# Fitting an antibody Fv to a helical face of a Thermosipho ferredoxin

A surface that mixes carboxylates with hydrophobic side chains poses an awkward problem: a binder has to cover the nonpolar atoms without stripping water from charges it cannot pair. The site here, on the thioredoxin-like [2Fe-2S] ferredoxin from Thermosipho, was such a surface, mostly helical and rich in glutamate.

Target sequence: MNNLKKINVEICVGTACHLMGSNALVNMVETLSDEVKKHLNFKYSLCFGDCNKGHTPPIVRVNDTTYTSVTPEKLREIIFSCLEEIK

Starting Fv: VH: QVQLQHSGGGLEQPGGSLRISCAASGFTFRFSRFSWVRQAPGKGLQWVSTIWVVEADTHYADSVRGRFTVSRDTSKNMVYLQMNSLRVEDTALYYCVKGKGHLHFWGQGTLVTVSS VL: DIQMTQSPATLSVSPGETVTLSCRASQSIGNNLAWYRHKAGQAPMILVSGASTRQSGAPARFSGSGYGTEFTLTITSLQSEDFAVYYCLQYLNSRWTFGQGTKVEVK

The structures and outcomes were all predicted by computation, and none was checked by experiment. Numbering is sequential along each chain, with antibody residues marked VH or VL and target residues given no chain label. Each variant was built on the best design so far, called the template.

## 1. VH p.Glu55Gly

Predicted binding of the VH p.Glu55Gly variant was on par with that of the template, which was kept. This CDR-H2 glutamate had hydrogen-bonded to Ser33, including its backbone, and rested against Phe80. Glycine made no lasting contact, so those interactions seemed to offer little net benefit in the starting design.

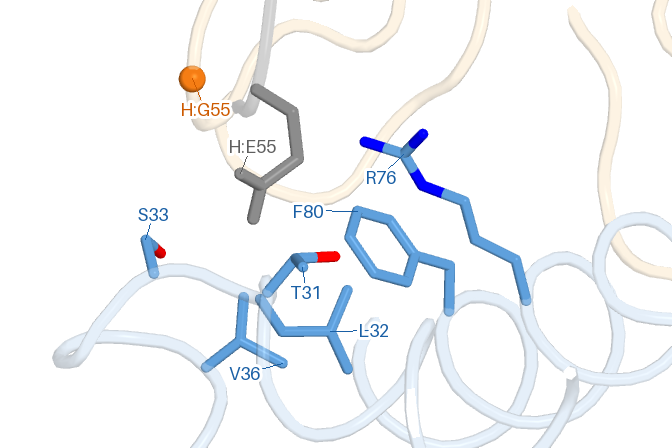
VH p.Glu55Gly, with the old side chain in gray, the new residue in orange and target residues including Ser33, Arg76 and Phe80 in blue. The close-ups each come from a single predicted structure, whose polar contacts are dashed; some don't hold up in repeat predictions, and the text doesn't count them.

## 2. VH p.Arg30His with VL p.Gly30Pro and p.Ser94Ala

Between the template and this triple variant, neither was predicted to be the better binder. In CDR-H1, VH His30 replaced the salt bridge to Glu35 with a hydrogen bond. VL Ala94 only grazed Glu73, where serine had packed, and VL Pro30 stayed off the target. The pose shifted and picked up contacts with His39, Ser81 and Glu84, but the template stood.

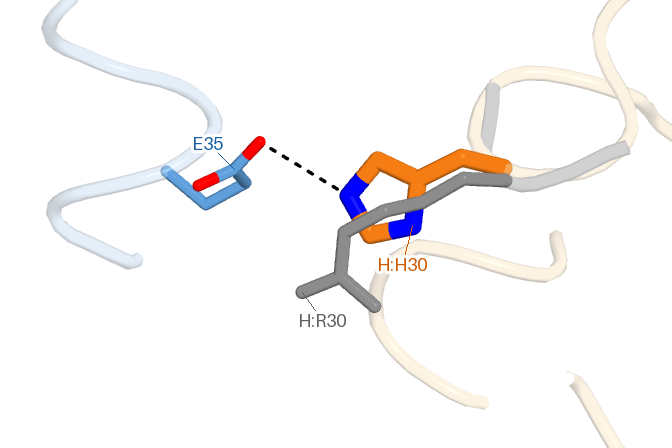
VH p.Arg30His beside Glu35, with the old binder laid onto the new pose.

## 3. VH p.Arg30Thr and p.Gly101Ala with VL p.Gly30Asp

With these three mutations, the modelled interface was likely equal to the template's, and the set was not adopted. VH Thr30 gave up the Glu35 salt bridge, and VH Ala101 in CDR-H3 lost glycine's backbone hydrogen bond to Glu77. VL Asp30 found no partner. New packing of VH Phe31 against His39 may have offset the losses.

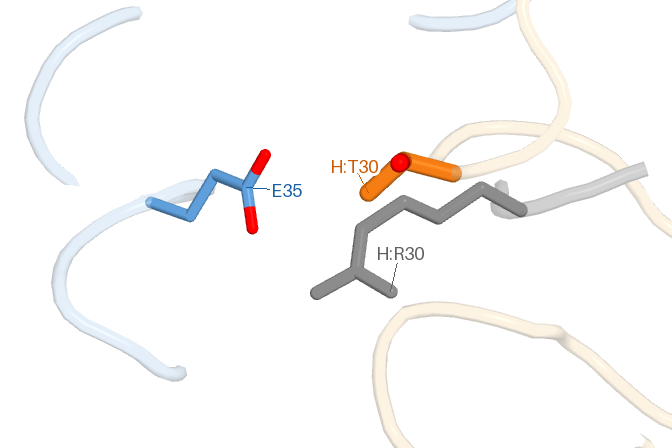
VH p.Arg30Thr beside Glu35.

## 4. VH p.Asp57Trp and p.Gly99Asp with VL p.Gly30Asp

This variant was predicted to bind more strongly than the template, and all three mutations were carried forward. In CDR-H2, VH Asp57 had formed a salt bridge with Arg76, whereas tryptophan lay across Glu73, Arg76, Glu77 and Phe80. An indole can cover both an aromatic ring and the aliphatic stems of charged residues.

The pose shifted, with VH Trp52 trading Glu77 for Ser81 and VH Glu55 reaching Val36. VH Asp99 only brushed Glu84 and VL Asp30 had no steady contact, making tryptophan the likeliest contributor, though this variant did not isolate it.

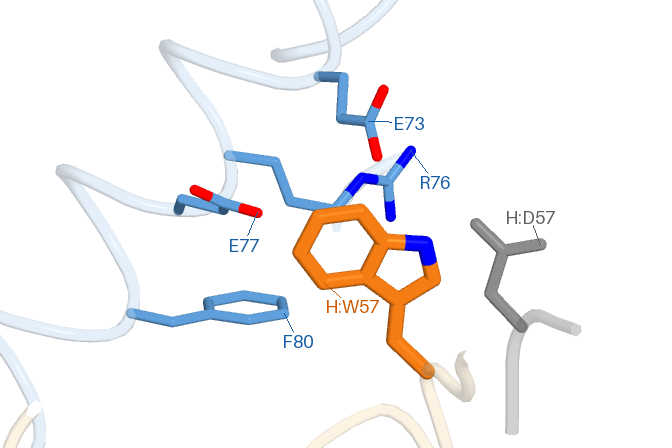
VH p.Asp57Trp with Glu73, Arg76, Glu77 and Phe80.

## 5. VH p.Trp57Ala

VH p.Trp57Ala hurt predicted binding, so tryptophan stayed. A methyl group could hardly span the surface from Glu73 to Phe80 that the indole had covered. Lost packing was a reasonable inference, although the variant could not be placed reliably enough to read its contacts.

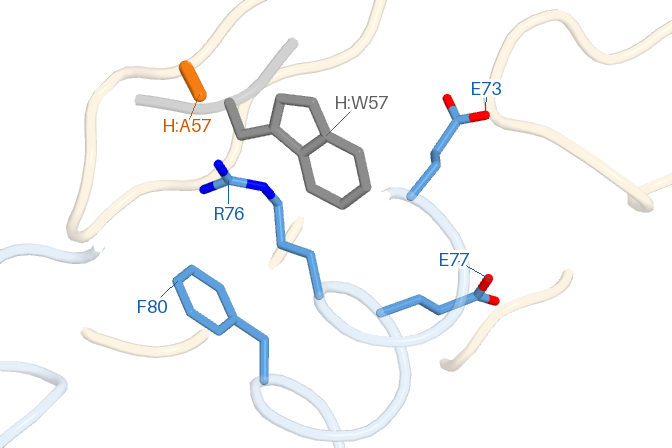
VH p.Trp57Ala with Glu73, Arg76, Glu77 and Phe80.

## 6. VL p.Ser94Thr

For VL p.Ser94Thr, computed binding was level with the template's, and serine was retained. This CDR-L3 serine had been hydrogen-bonded to Glu73, while threonine merely skimmed Glu77. The bond was apparently worth little, as is common where water competes for the same groups.

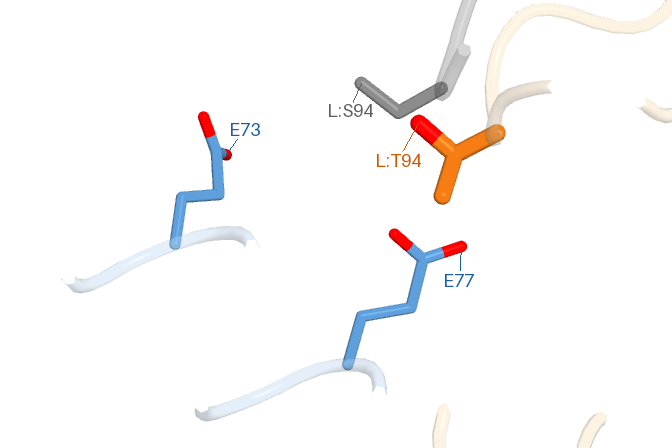
VL p.Ser94Thr near Glu73 and Glu77.

## 7. VH p.Arg30Pro

Of the template and the VH p.Arg30Pro variant, the better predicted binder was the template. Arginine had packed against Glu35 and paired with its charge, despite lying near Lys38, and proline kept no contact. Since variants with histidine or threonine had tolerated losing the salt bridge, proline's constraint on the CDR-H1 backbone may have been the greater problem.

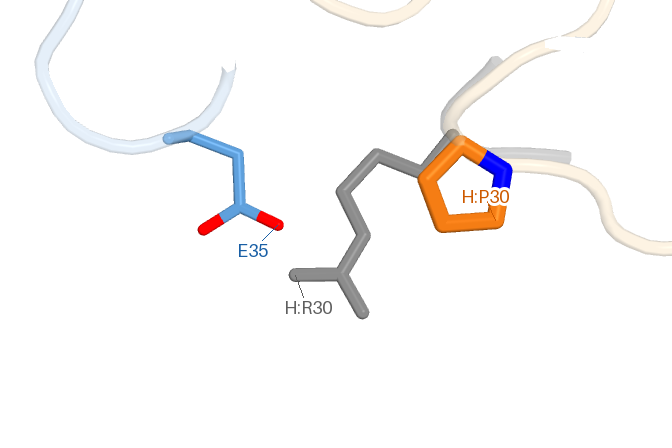
VH p.Arg30Pro beside Glu35.

## 8. VH p.Asp99Asn

The modelled interface of VH p.Asp99Asn was likely better than the template's, and this variant became the template. Both side chains only grazed Glu84, but VH Arg33 now formed a salt bridge with that glutamate. Swapping a carboxylate for a similarly sized amide plausibly relieved repulsion near Glu84 and favored the pairing.

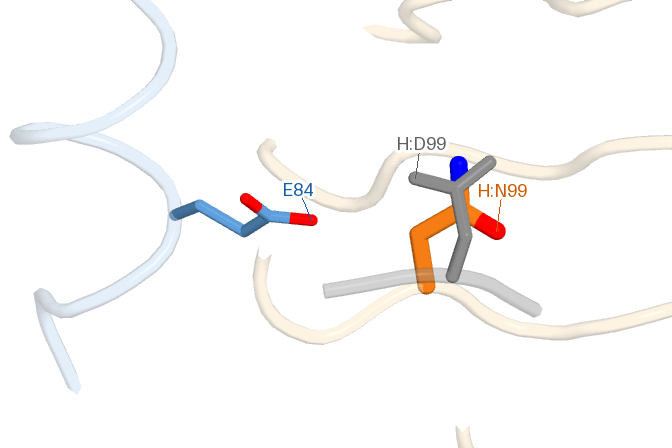
VH p.Asp99Asn near Glu84.

## 9. VH p.Arg33Ile, p.Glu55Gln and p.Gly101Leu

This variant was predicted to bind far less strongly than the template and was dropped. In a shifted pose, VH Ile33 lay against Glu77 and Phe80, and the Glu84 salt bridge was gone. VH Gln55 bonded to the backbone of Thr31 and Ser33 but lost glutamate's packing and the salt bridge it had by then formed with Arg76. VH Leu101 reached Ile78. Trading ion pairs for nonpolar contact may have been costly, but no single mutation could be blamed.

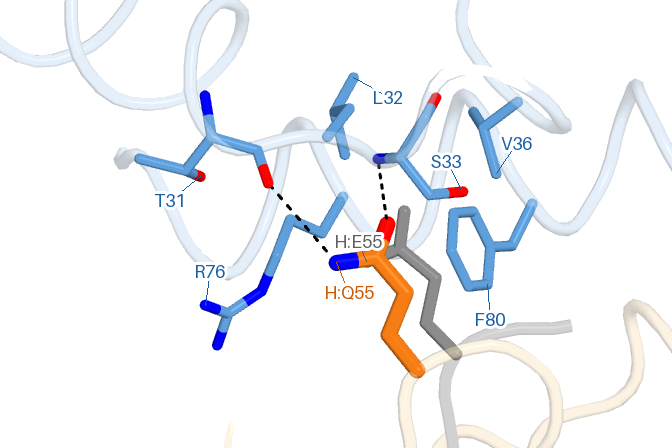
VH p.Glu55Gln with Thr31, Ser33, Arg76 and Phe80.

## 10. VH p.Gly101Lys

VH p.Gly101Lys helped predicted binding and joined the template. Like glycine, lysine scarcely touched Glu84, so direct contact did not explain the gain. Elsewhere, VL Ser94 acquired hydrogen bonds to Glu77 and VH Val54 left Glu35. An added positive charge facing an acidic surface could have acted at longer range.

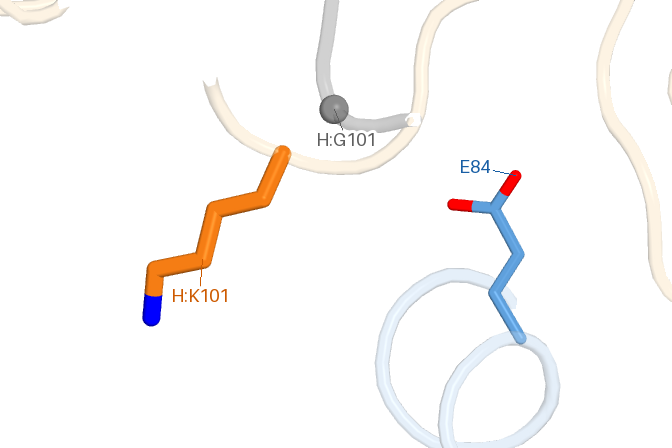
VH p.Gly101Lys near Glu84.

## 11. VH p.Arg30Met

Expected binding of the VH p.Arg30Met variant matched that of the template, which stayed in place. Methionine lost both the packing and the salt bridge with Glu35, while VH Val54 regained that residue and VH Thr28 met Lys87. Once again, the ion pair looked dispensable.

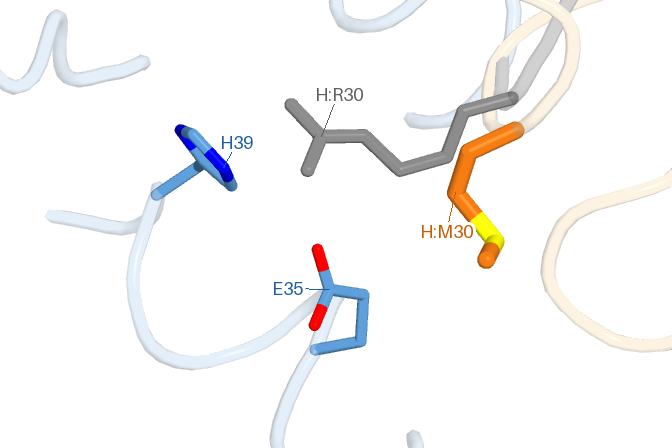
VH p.Arg30Met with Glu35 and His39.

## 12. VH p.Trp57Ile

Compared with VH p.Trp57Ile, the template remained the better predicted binder. Isoleucine still touched Arg76 and Phe80 but no longer covered Glu73 or Glu77. VH Arg33 switched from Glu84 to Glu77, and VH Glu55 lost its salt bridge to Arg76. Together with the alanine result, this suggested that the position needed the breadth of the indole as well as its hydrophobicity.

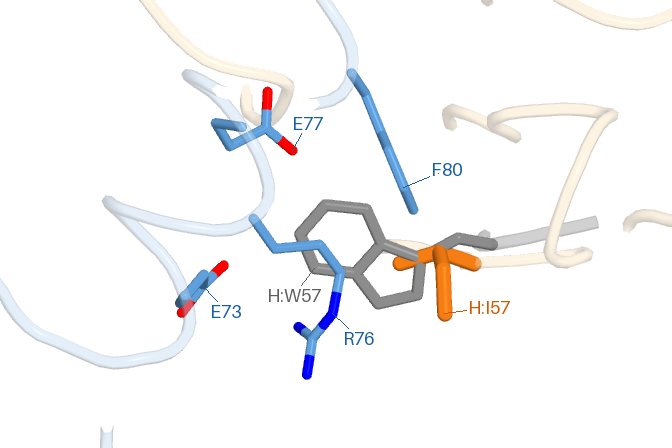
VH p.Trp57Ile with Glu73, Arg76, Glu77 and Phe80.

## 13. VH p.Glu55Phe

For VH p.Glu55Phe, the computed interface was likely far worse than the template's, and glutamate was kept. It had bonded to Ser33, paired with Arg76 and leaned on Val36 and Phe80, whereas phenylalanine gave no trustworthy pose. Because glycine had been tolerated earlier, the ring may have been too bulky, or glutamate may have become more important as the interface changed.

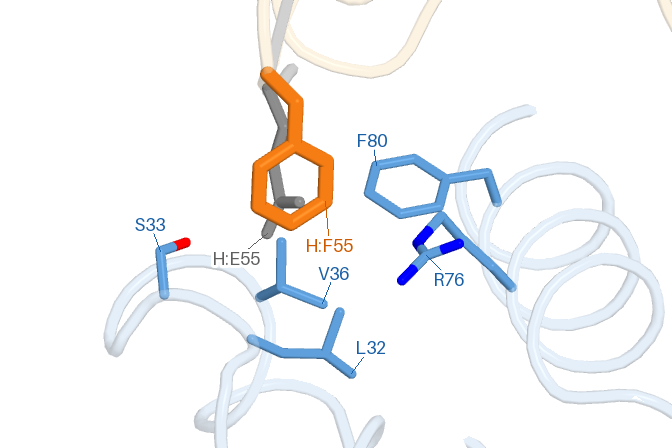
VH p.Glu55Phe with Ser33, Val36, Arg76 and Phe80.

## 14. VH p.Phe31Leu and p.Trp57Glu with VL p.Leu92Tyr

This variant was expected to bind much less strongly than the template and was set aside. VH Leu31 kept His39 and Leu83 and added Ile86, while VL Tyr92 remained clear of the target. VH Glu57 exchanged the indole's broad packing for a salt bridge to Arg76, and VH Val54 came off Phe80. The single mutations at VH position 57 pointed to the missing tryptophan as part of the cause, without clearing the other two changes.

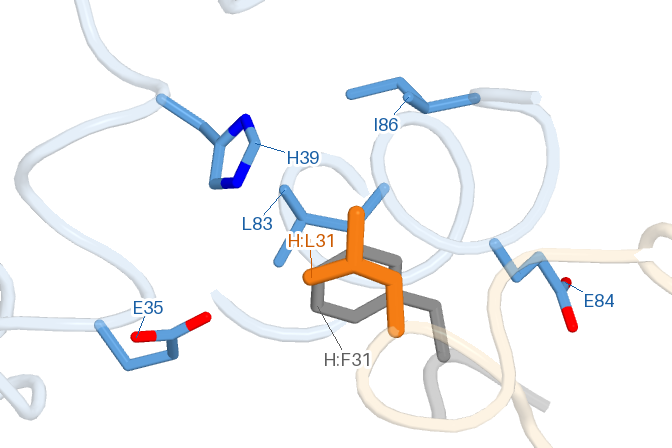
VH p.Phe31Leu with His39, Leu83 and Ile86.

## 15. VH p.Trp52Ile

VH p.Trp52Ile weakened predicted binding and was not kept. This CDR-H2 tryptophan had covered Phe80, Ser81 and Glu84, of which isoleucine held only Phe80. The salt bridges from VH Arg33 to Glu84 and VH Glu55 to Arg76 also went, although VH Arg33 found Glu77. The large ring probably both supplied packing and helped position its neighbors.

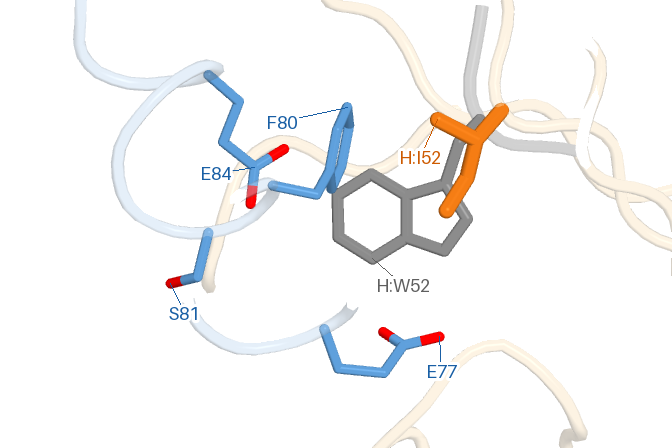
VH p.Trp52Ile with Glu77, Phe80, Ser81 and Glu84.

## 16. VH p.His59Asn

Modelled binding of the VH p.His59Asn variant was far weaker than that of the template, so histidine stayed. It had hydrogen-bonded to Glu73, whereas the shorter asparagine made no stable contact, and the salt bridge from VH Glu55 to Arg76 also disappeared. The imidazole's reach may have mattered, but these contacts did not fully explain so large a drop.

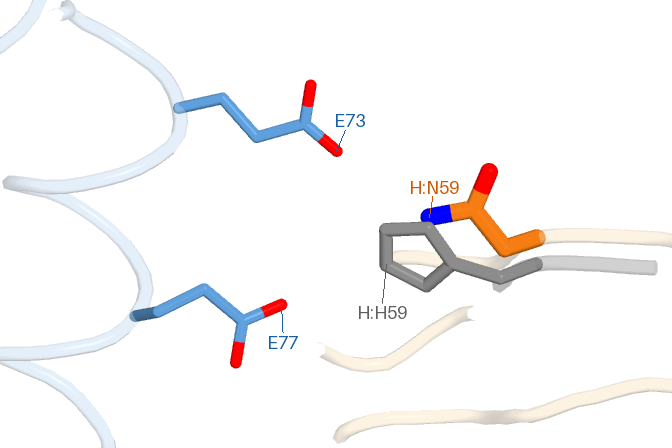
VH p.His59Asn near Glu73 and Glu77.

## 17. VH p.Val54Ile with VL p.Leu92Arg and p.Ser94Gly

Of this triple variant and the template, the template was predicted to bind better and was retained. VH Ile54 kept Val36 and Phe80 and added Glu35, while VL Arg92 engaged nothing steadily. VL Gly94 lost serine's hydrogen bonds to Glu77. That loss or crowding by isoleucine could have contributed, though VL position 94 had tolerated changes in earlier templates.

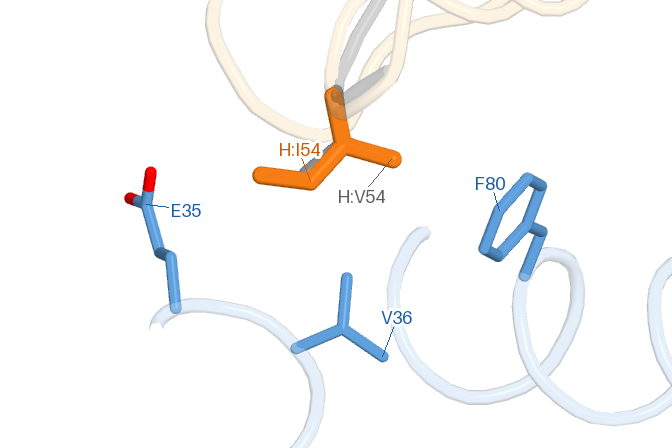
VH p.Val54Ile with Glu35, Val36 and Phe80.

## The final design and what the target wanted

The best design was variant 10, which differed from the start by VH p.Asp57Trp, p.Gly99Asn and p.Gly101Lys, plus VL p.Gly30Asp, possibly a passenger. Its predicted binding was far better than that of the starting Fv, with moderate confidence in the modelled interface.

Final Fv: VH: QVQLQHSGGGLEQPGGSLRISCAASGFTFRFSRFSWVRQAPGKGLQWVSTIWVVEAWTHYADSVRGRFTVSRDTSKNMVYLQMNSLRVEDTALYYCVKNKKHLHFWGQGTLVTVSS VL: DIQMTQSPATLSVSPGETVTLSCRASQSIDNNLAWYRHKAGQAPMILVSGASTRQSGAPARFSGSGYGTEFTLTITSLQSEDFAVYYCLQYLNSRWTFGQGTKVEVK

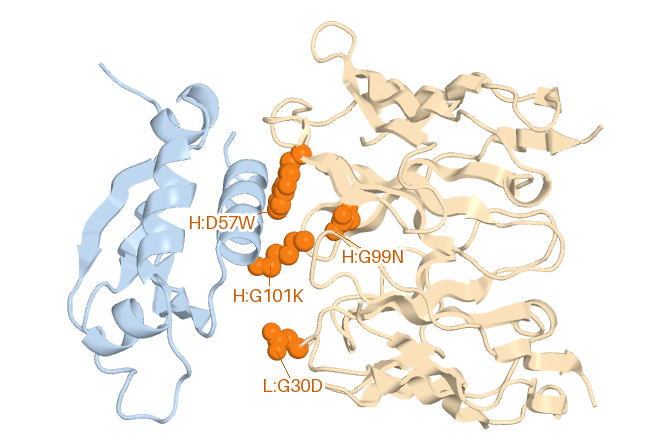
The final complex, with the target in pale blue, the binder in pale orange and side chains that differ from the start as orange spheres.

The predictions favored an interface carried by CDR-H2 around Phe80. Broad aromatic side chains suited VH positions 52 and 57, where isoleucine could not replace tryptophan. VH Val54 and Phe31 extended the nonpolar contact toward Val36 and Leu83, though neither was varied alone.

Around that core, the models favored polar partners: VH His59 for Glu73, VH Glu55 for Ser33 and Arg76, and VH Arg33 and Lys98 for Glu84. Near Glu84, CDR-H3 did better with a neutral amide than an acid at VH position 99, and with lysine than glycine at 101. VH position 30 and VL position 94 were more forgiving.

The changes to avoid, by these predictions, were shrinking either tryptophan, shortening VH His59 to asparagine, placing a bulky ring at VH position 55 or proline at VH position 30, and putting negative charge beside Glu84.